Tuning a minibinder against a condensation domain-containing protein

The target is a condensation domain-containing protein from Pseudomonadota.

Target sequence: LLPLADLDQAAIDRLLARVPGGAANVQDIYALAPLQAGILYHHLSSAEGDPYVLQVQFEFAGEDALQTFTLALQQVIARHDILRSSMAWEGLEQPVQVVWRQAPLDIQVVETDPAKGPVLEQLQARFDPRRYRLDLSRAPLLQLACAADPG

Starting binder: DKSFLLLNIFRFNGDVDEAFDQIRDLPLEVFKLINDDDDYDIDLDDDDRIVIEISDPEKDYKMRVIITPLDED

Computed backbone of the complex, before any changes:
């Protein structure tokens, strides 16, 4: 699979080095649309938080349901290019979107203290997008964390 | 008794409506893989959060998806 216009070989090598498995795990490389490029530059110019992140909360009736959901989520990610995408910009004349063939989920298990308040609120505070920033050079462009509420 | 999953997802397009579609559709697609069925409700709670409740009475499976606005600014 050849990328868009003639990219500099050194820039291509750096891009591939950031993808686990290198070229074998690269499905496609696309130029960013103007809106996407604007979002990228806004993200790069911000010192804190990420205004383009949305937070979604899931509540499950137990750990088995959560595990079933996360296995299914991995299959959904395999079906959708946008869910397996990262961005690359360093050393490039134009930034690109890099679609990975496989982008495994990394789910962070968080220990919470029930004495400090509701578990979900602690999880939300730990990963508040107003202070937390995603690494846009790694796919998937999402962050997952879980916590159990023993009652 | 409960488990929580928190997802922060980056919006590629910046379009709010497209971002909401992307976030809304992801949990539903996952649920369809789990259950082979479309039994779900979409609702708004008292705090104007979007709540999607997905259940399968035959499997005693229940999932709530809550989309919370970060700020009103």
């Amino acid at each position: 699979l050849l990328p868009l216009a003639d990219l500099d070989q050194a820039a291509i090598d750096r891009l591939l080095a950031r993808v686990p498995g290198g070229a074998a795990n690269v499905q496609d490389i696309y130029a960013l649309a103007p809106l996407q490029a604007g979002i990228l530059y806004h993200h790069l110019s911000s010192a804190e938080g990420d205004p383009y992140v949305l937070q979604v909360q899931f509540e499950f009736a137990g750990e088995d349901a959560l595990q079933t959901f996360t296995l299914a989520l991995q299959q959904v990610i395999a079906r959708h290019d946008i869910l397996r995408s990262s961005m690359a910009w360093e050393g490039l004349e134009q930034p690109v979107q890099v679609v990975w063939r496989q982008a495994p989920l990394d789910i962070q298990v968080v220990e919470t203290d029930p004495a400090k308040g509701p578990v979900l609120e602690q999880l939300q505070a730990r990963f508040d997008p107003r202070r937390y920033r995603l690494d846009l050079s790694r796919a998937p462009l999402l962050q997952l964390a879980c916590a159990a509420d023993p009652g | 008794d409960k488990s929580f999953l928190l997802l922060n997802i980056f919006r590629f397009n910046g379009d709010v409506d497209e971002a909401f579609d992307q976030i809304r559709d992801l949990p539903l697609e996952v649920f369809k893989l789990i259950n082979d069925d479309d039994d779900y409700d979409i609702d708004l709670d008292d705090d104007d959060r979007i709540v999607i409740e997905i259940s399968d009475p035959e499997k005693d499976y229940k999932m709530r998806v809550i989309i919370t606005p970060l700020d009103e600014d």

All structures here, and all gains, losses and ties in binding, are computed estimates rather than measurements.

Problem: Would ordering F10H give a better binder than the starting design?

Solution: No, an equivalent one is predicted. Histidine keeps the backbone hydrogen bond to target L141 and trades contact with I39 and D50 for L134. The starting design remains the parent, the best design so far.

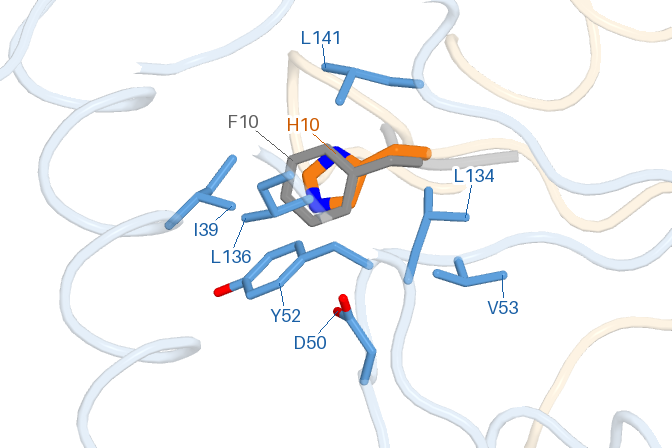
F10H, with the old side chain gray, the new one orange, and target residues including Y52, L134 and L141 blue. Only one of the repeated predictions is pictured each time, with dashes for its possible hydrogen bonds; the text counts only contacts that most of the models share.

Problem: Is the Y61W mutant worth pursuing?

Solution: Not for binding, which is predicted to be unchanged. Either ring rests against target A65, and the larger one finds no additional partner.

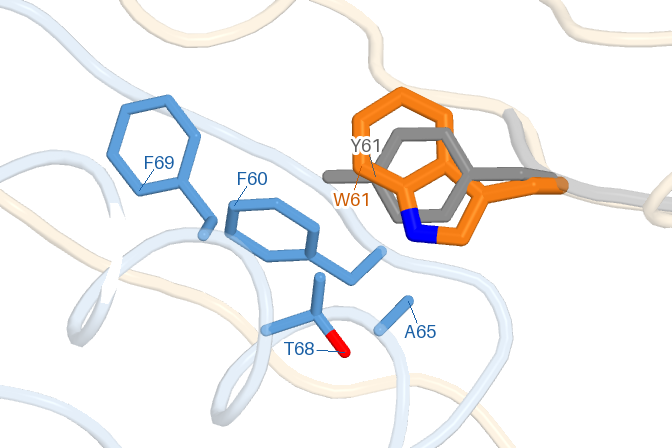
Y61W beside target A65, T68 and F69.

Problem: Does L6I make the binder bind better?

Solution: No, modelled binding stays about the same. This strand residue keeps its backbone bond to target A145 and exchanges Q124 for Q57, apparently an even trade.

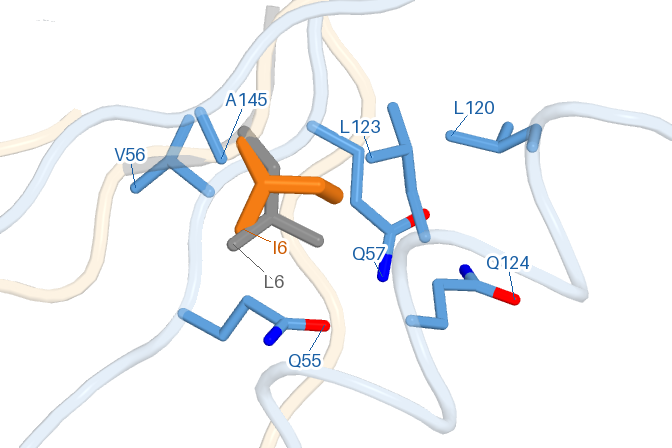
L6I among target Q55, Q57, L123 and Q124.

Problem: Could N8I give the binder a tighter hold?

Solution: Yes, a tighter hold is predicted, and N8I joins the parent. Asparagine hydrogen-bonds to target Q55, Q143 and the F127 backbone. With isoleucine the pose shifts: binder I8 takes over from L7, pairing with the backbone of target V56 and lying against F58 and L144.

In effect, the binder's first strand slides by one residue, giving its side chains new partners and costing binder K2 its salt bridge to target E59. The new alignment may bury hydrophobic groups better, though the gain cannot be assigned to a single contact.

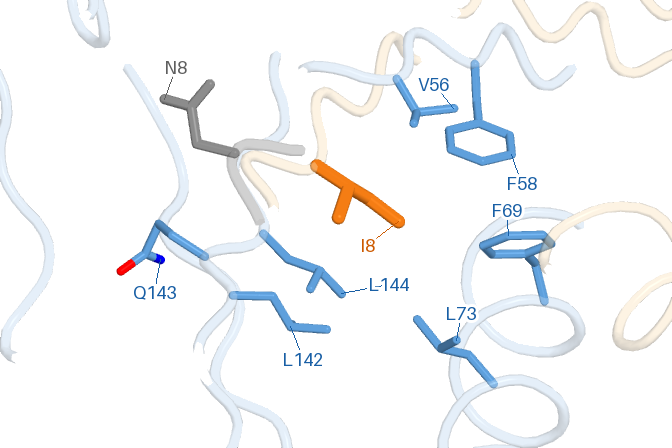
N8I near target V56, F58 and L144, with the old binder laid onto the new pose.

Problem: Would ordering I34M yield a better binder?

Solution: No, it is expected to match the parent. On the binder's helix, methionine still covers target T68 and F69, and losing A72 seems to cost little.

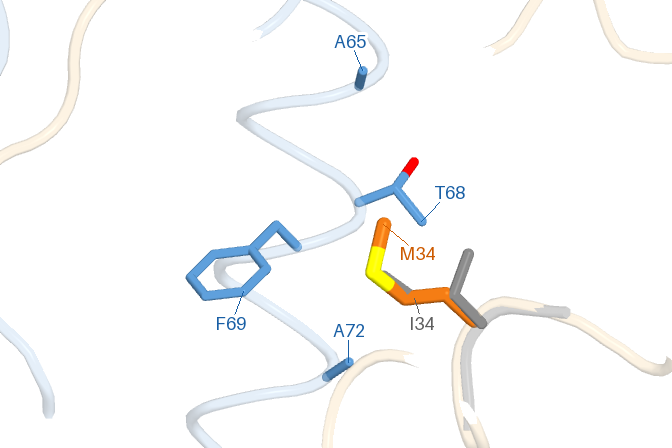
I34M facing target T68, F69 and A72.

Problem: Is L7I worth pursuing for binding?

Solution: No, computed binding is unchanged. Both isomers lie against target Q55, Q57, L123 and F127, while isoleucine swaps Q124 for side-chain contact with A145. Either shape seems to fit.

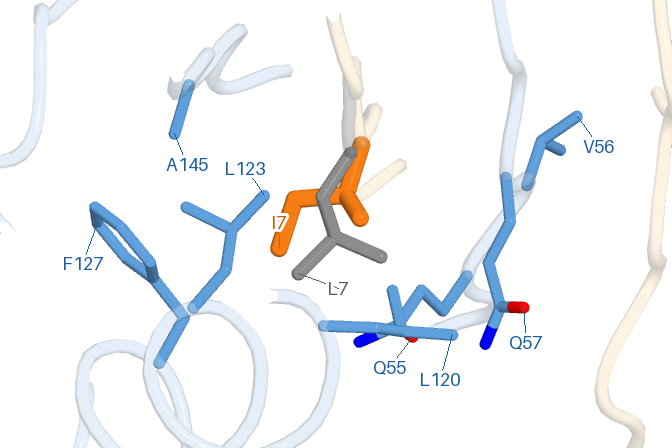
L7I among target Q55, L123, F127 and A145.

Problem: Does L5N improve binding?

Solution: No, predicted binding stays level. Asparagine gives up target E59, V119 and D149 but retains L120 and the backbone bond to A147. Strand pairing may matter more here than a hydrophobic side chain.

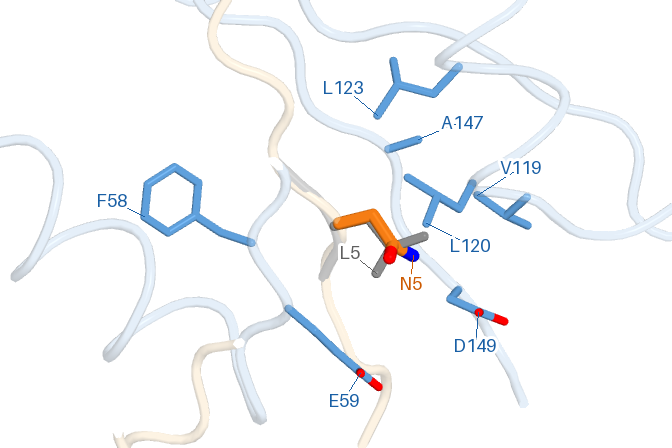
L5N near target V119, L120 and A147.

Problem: Could M63F tighten the hold on the target?

Solution: No, the modelled hold is similar. Methionine reaches target F58, F60 and F69, whereas the stiffer phenylalanine meets only F60. The contacts do not explain why this loss is tolerated.

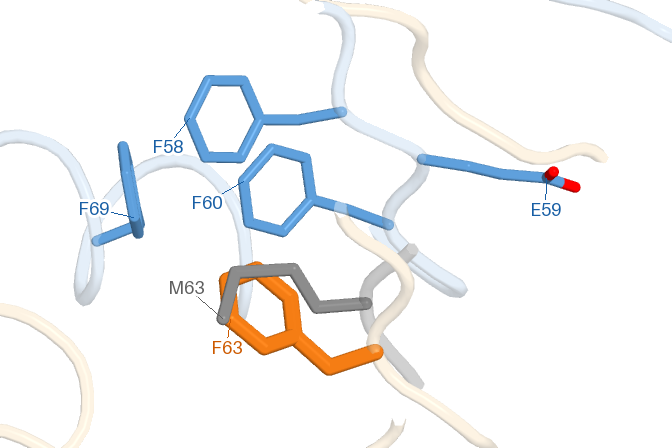
M63F beside target F58, F60 and F69.

Problem: Would ordering R11Q give a better binder than the parent?

Solution: No, a worse one is predicted. Arginine forms a salt bridge with target D50 and lies along Y52 and V53. Shorter, neutral glutamine loses these contacts, and its new hydrogen bond to the Y52 backbone apparently cannot compensate.

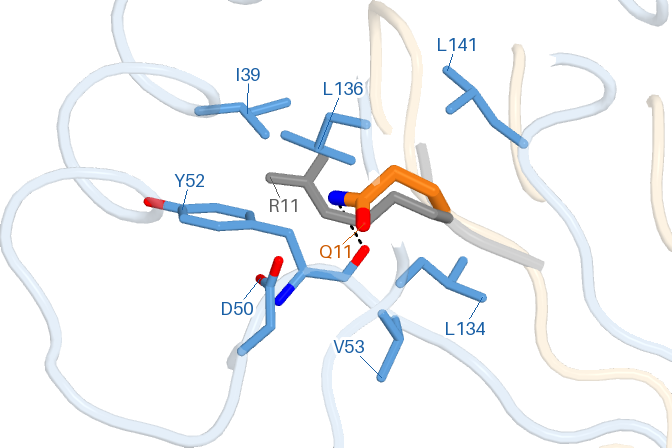
R11Q among target D50, Y52, V53 and L141.

Problem: Is the S3R mutant worth following up?

Solution: Not for binding, where the estimate is unchanged. Arginine adds salt bridges to target E59 and D149. So near the binder's terminus, the cost of immobilizing a flexible side chain may offset them.

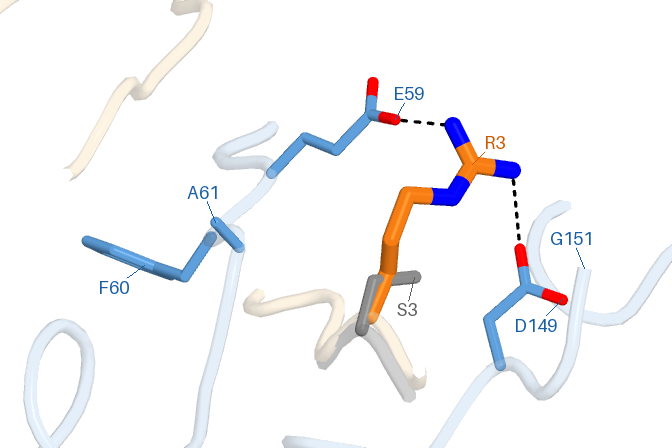
S3R near target E59 and D149.

Problem: Does T68G strengthen binding?

Solution: No, computed binding is about the same. This loop position loses its backbone bond to target Q55, but binder I9 and L70 gain contact with that glutamine, perhaps compensating.

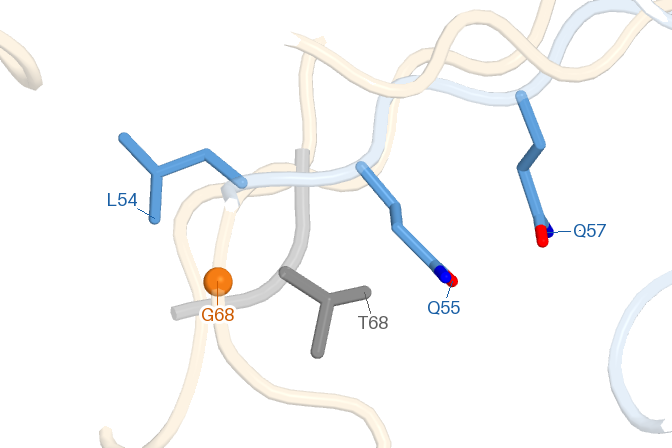
T68G beside target L54, Q55 and Q57.

Problem: Could V65A give the binder a firmer grip?

Solution: Yes, the predicted grip is firmer, and the change is carried forward. Alanine still touches target F58. Elsewhere, binder F31 reaches target F69, binder I9 meets target Q55, and binder K62 gains a backbone bond to target A61. The smaller side chain may let its neighbors settle closer.

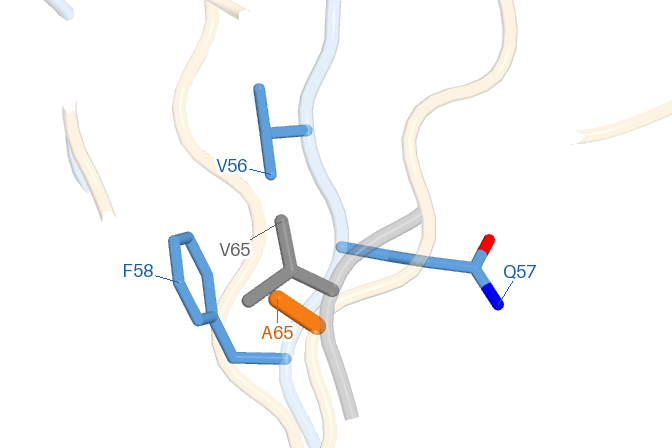
V65A facing target V56, Q57 and F58.

Problem: Would ordering E29V deliver a better binder?

Solution: No, a far worse one is predicted. From the binder's helix, glutamate makes a salt bridge to target R79 and a hydrogen bond to H80. Valine can make neither and touches only V76, which suggests that this polar pairing is an important anchor.

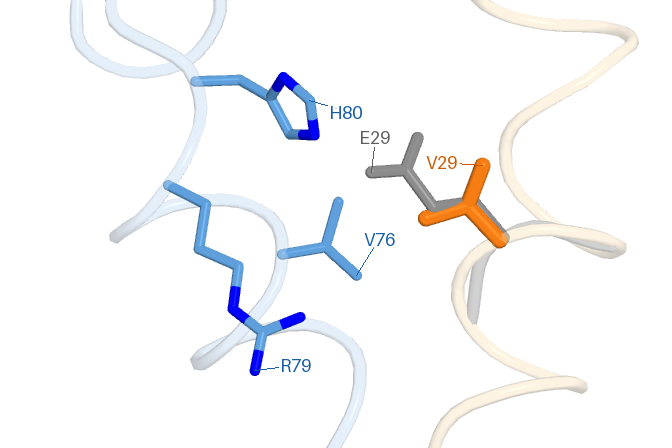
E29V facing target V76, R79 and H80.

Problem: Is N13Q worth pursuing for binding?

Solution: No, it is expected to bind worse. In this loop, asparagine hydrogen-bonds to the backbone of target Q36 and nestles against Q36, I39 and M87. Glutamine retains only M87, probably because its extra carbon misplaces the amide.

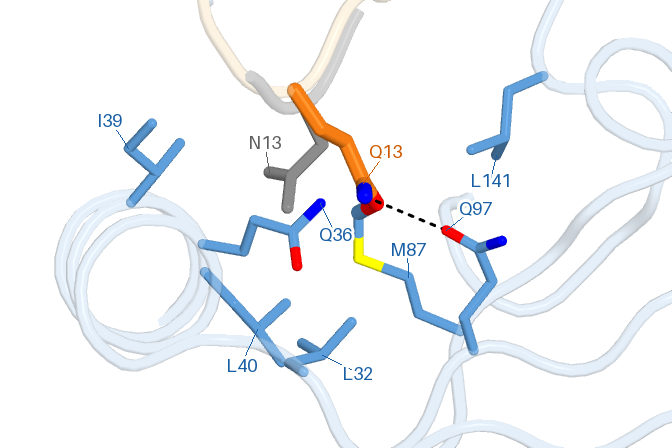
N13Q among target Q36, I39 and M87.

Problem: Does F31L help the binder bind?

Solution: No, predicted binding falls. Phenylalanine meets the ring of target F69, which leucine scarcely reaches. Losing that aromatic contact seems to outweigh a backbone bond gained between binder T68 and target Q55.

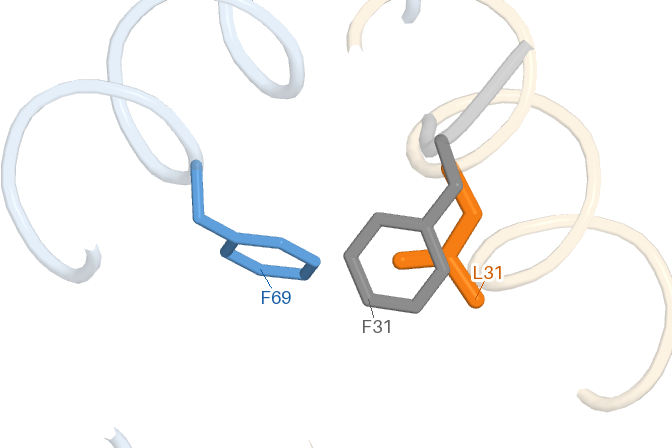
F31L beside target F69.

Problem: Could F10H tighten the hold of the present parent?

Solution: No, the modelled hold is looser. Binder F10 now pairs with the backbone of target L54 and touches L142. Histidine instead hydrogen-bonds to target D50 and the L141 backbone as the pose shifts. The strand appears to slip back to its original alignment, which could explain why a change that was neutral before N8I now hurts.

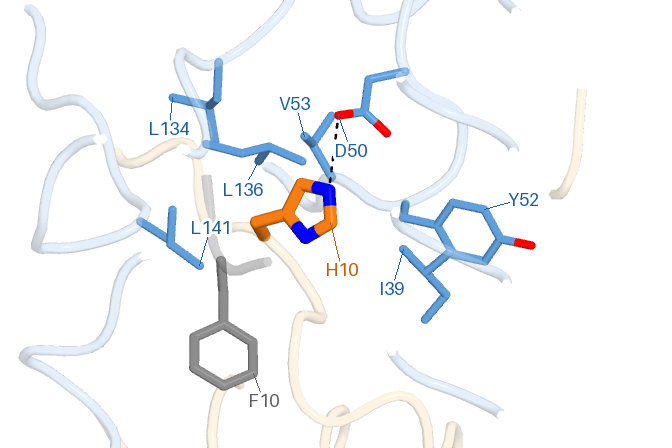
F10H near target D50, Y52 and L141, with the old binder laid onto the new pose.

Problem: Would ordering L6M give a better binder?

Solution: Yes, a better one is predicted, and it becomes the parent. Methionine keeps the backbone bond to target F58 and contact with F60, F69 and L144, while its side chain leaves F58 and L66 for C146. Its flexibility may suit this hydrophobic pocket. A new backbone bond between binder K2 and target G62 accompanies the change.

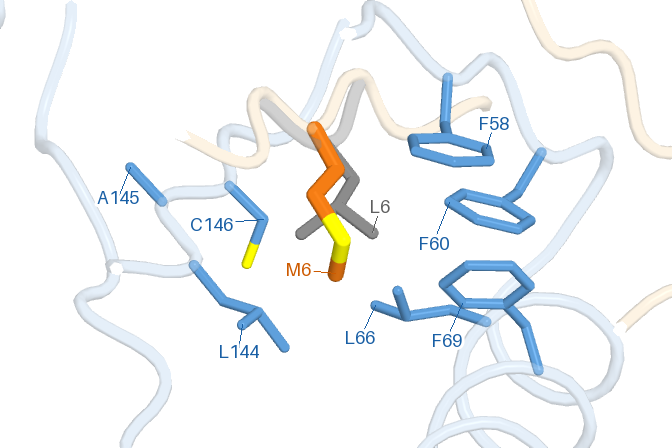
L6M among target F60, F69, L144 and C146.

Problem: Is the K2L mutant worth pursuing?

Solution: Not for binding, which is computed to be unchanged. Leucine loses the backbone bond to target G62 and only grazes A61 and D149, so that bond probably contributes little.

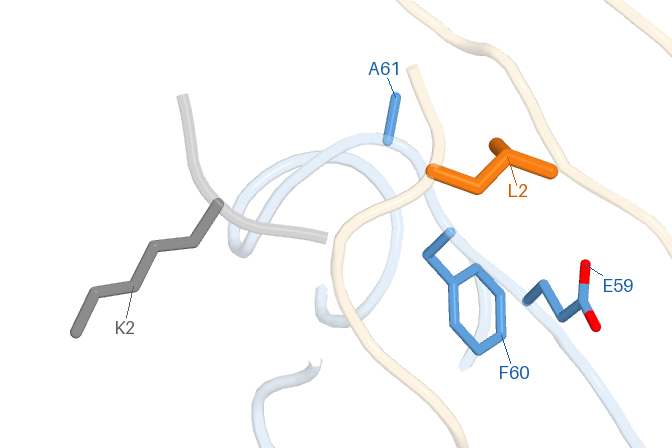
K2L near target E59, F60 and A61, with the old binder laid onto the new pose.

The best design overall carries N8I, V65A and L6M, and is predicted to bind far better than the start, with a confidently modelled interface.

Final binder: DKSFLMLIIFRFNGDVDEAFDQIRDLPLEVFKLINDDDDYDIDLDDDDRIVIEISDPEKDYKMRAIITPLDED

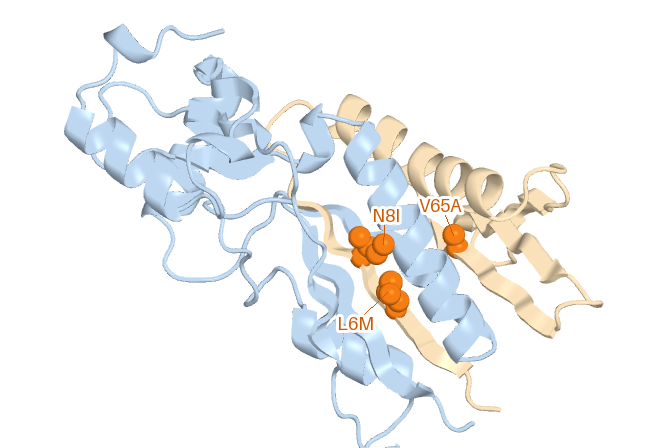
The final complex, with the target pale blue, the binder pale orange and the changed side chains as orange spheres.

The predictions favor a binder whose first strand pairs with target backbone on both sides, along L54 to F60 and L141 to A147. Hydrophobic M6, I8 and F10 on that strand face target F58, F60, F69, L142 and L144. Nearby, the binder does best with an aromatic ring at 31 and a small side chain at 65.

Around this core, the favored polar residues are binder E29 for target R79 and H80, binder R11 for target D50, and binder N13 for the backbone of target Q36. The predictions argue against removing those charges, lengthening N13, shrinking F31, or placing histidine at 10 once I8 is present. Extra salt bridges at binder position 3 and bulkier rings at 61 or 63 bring no expected gain.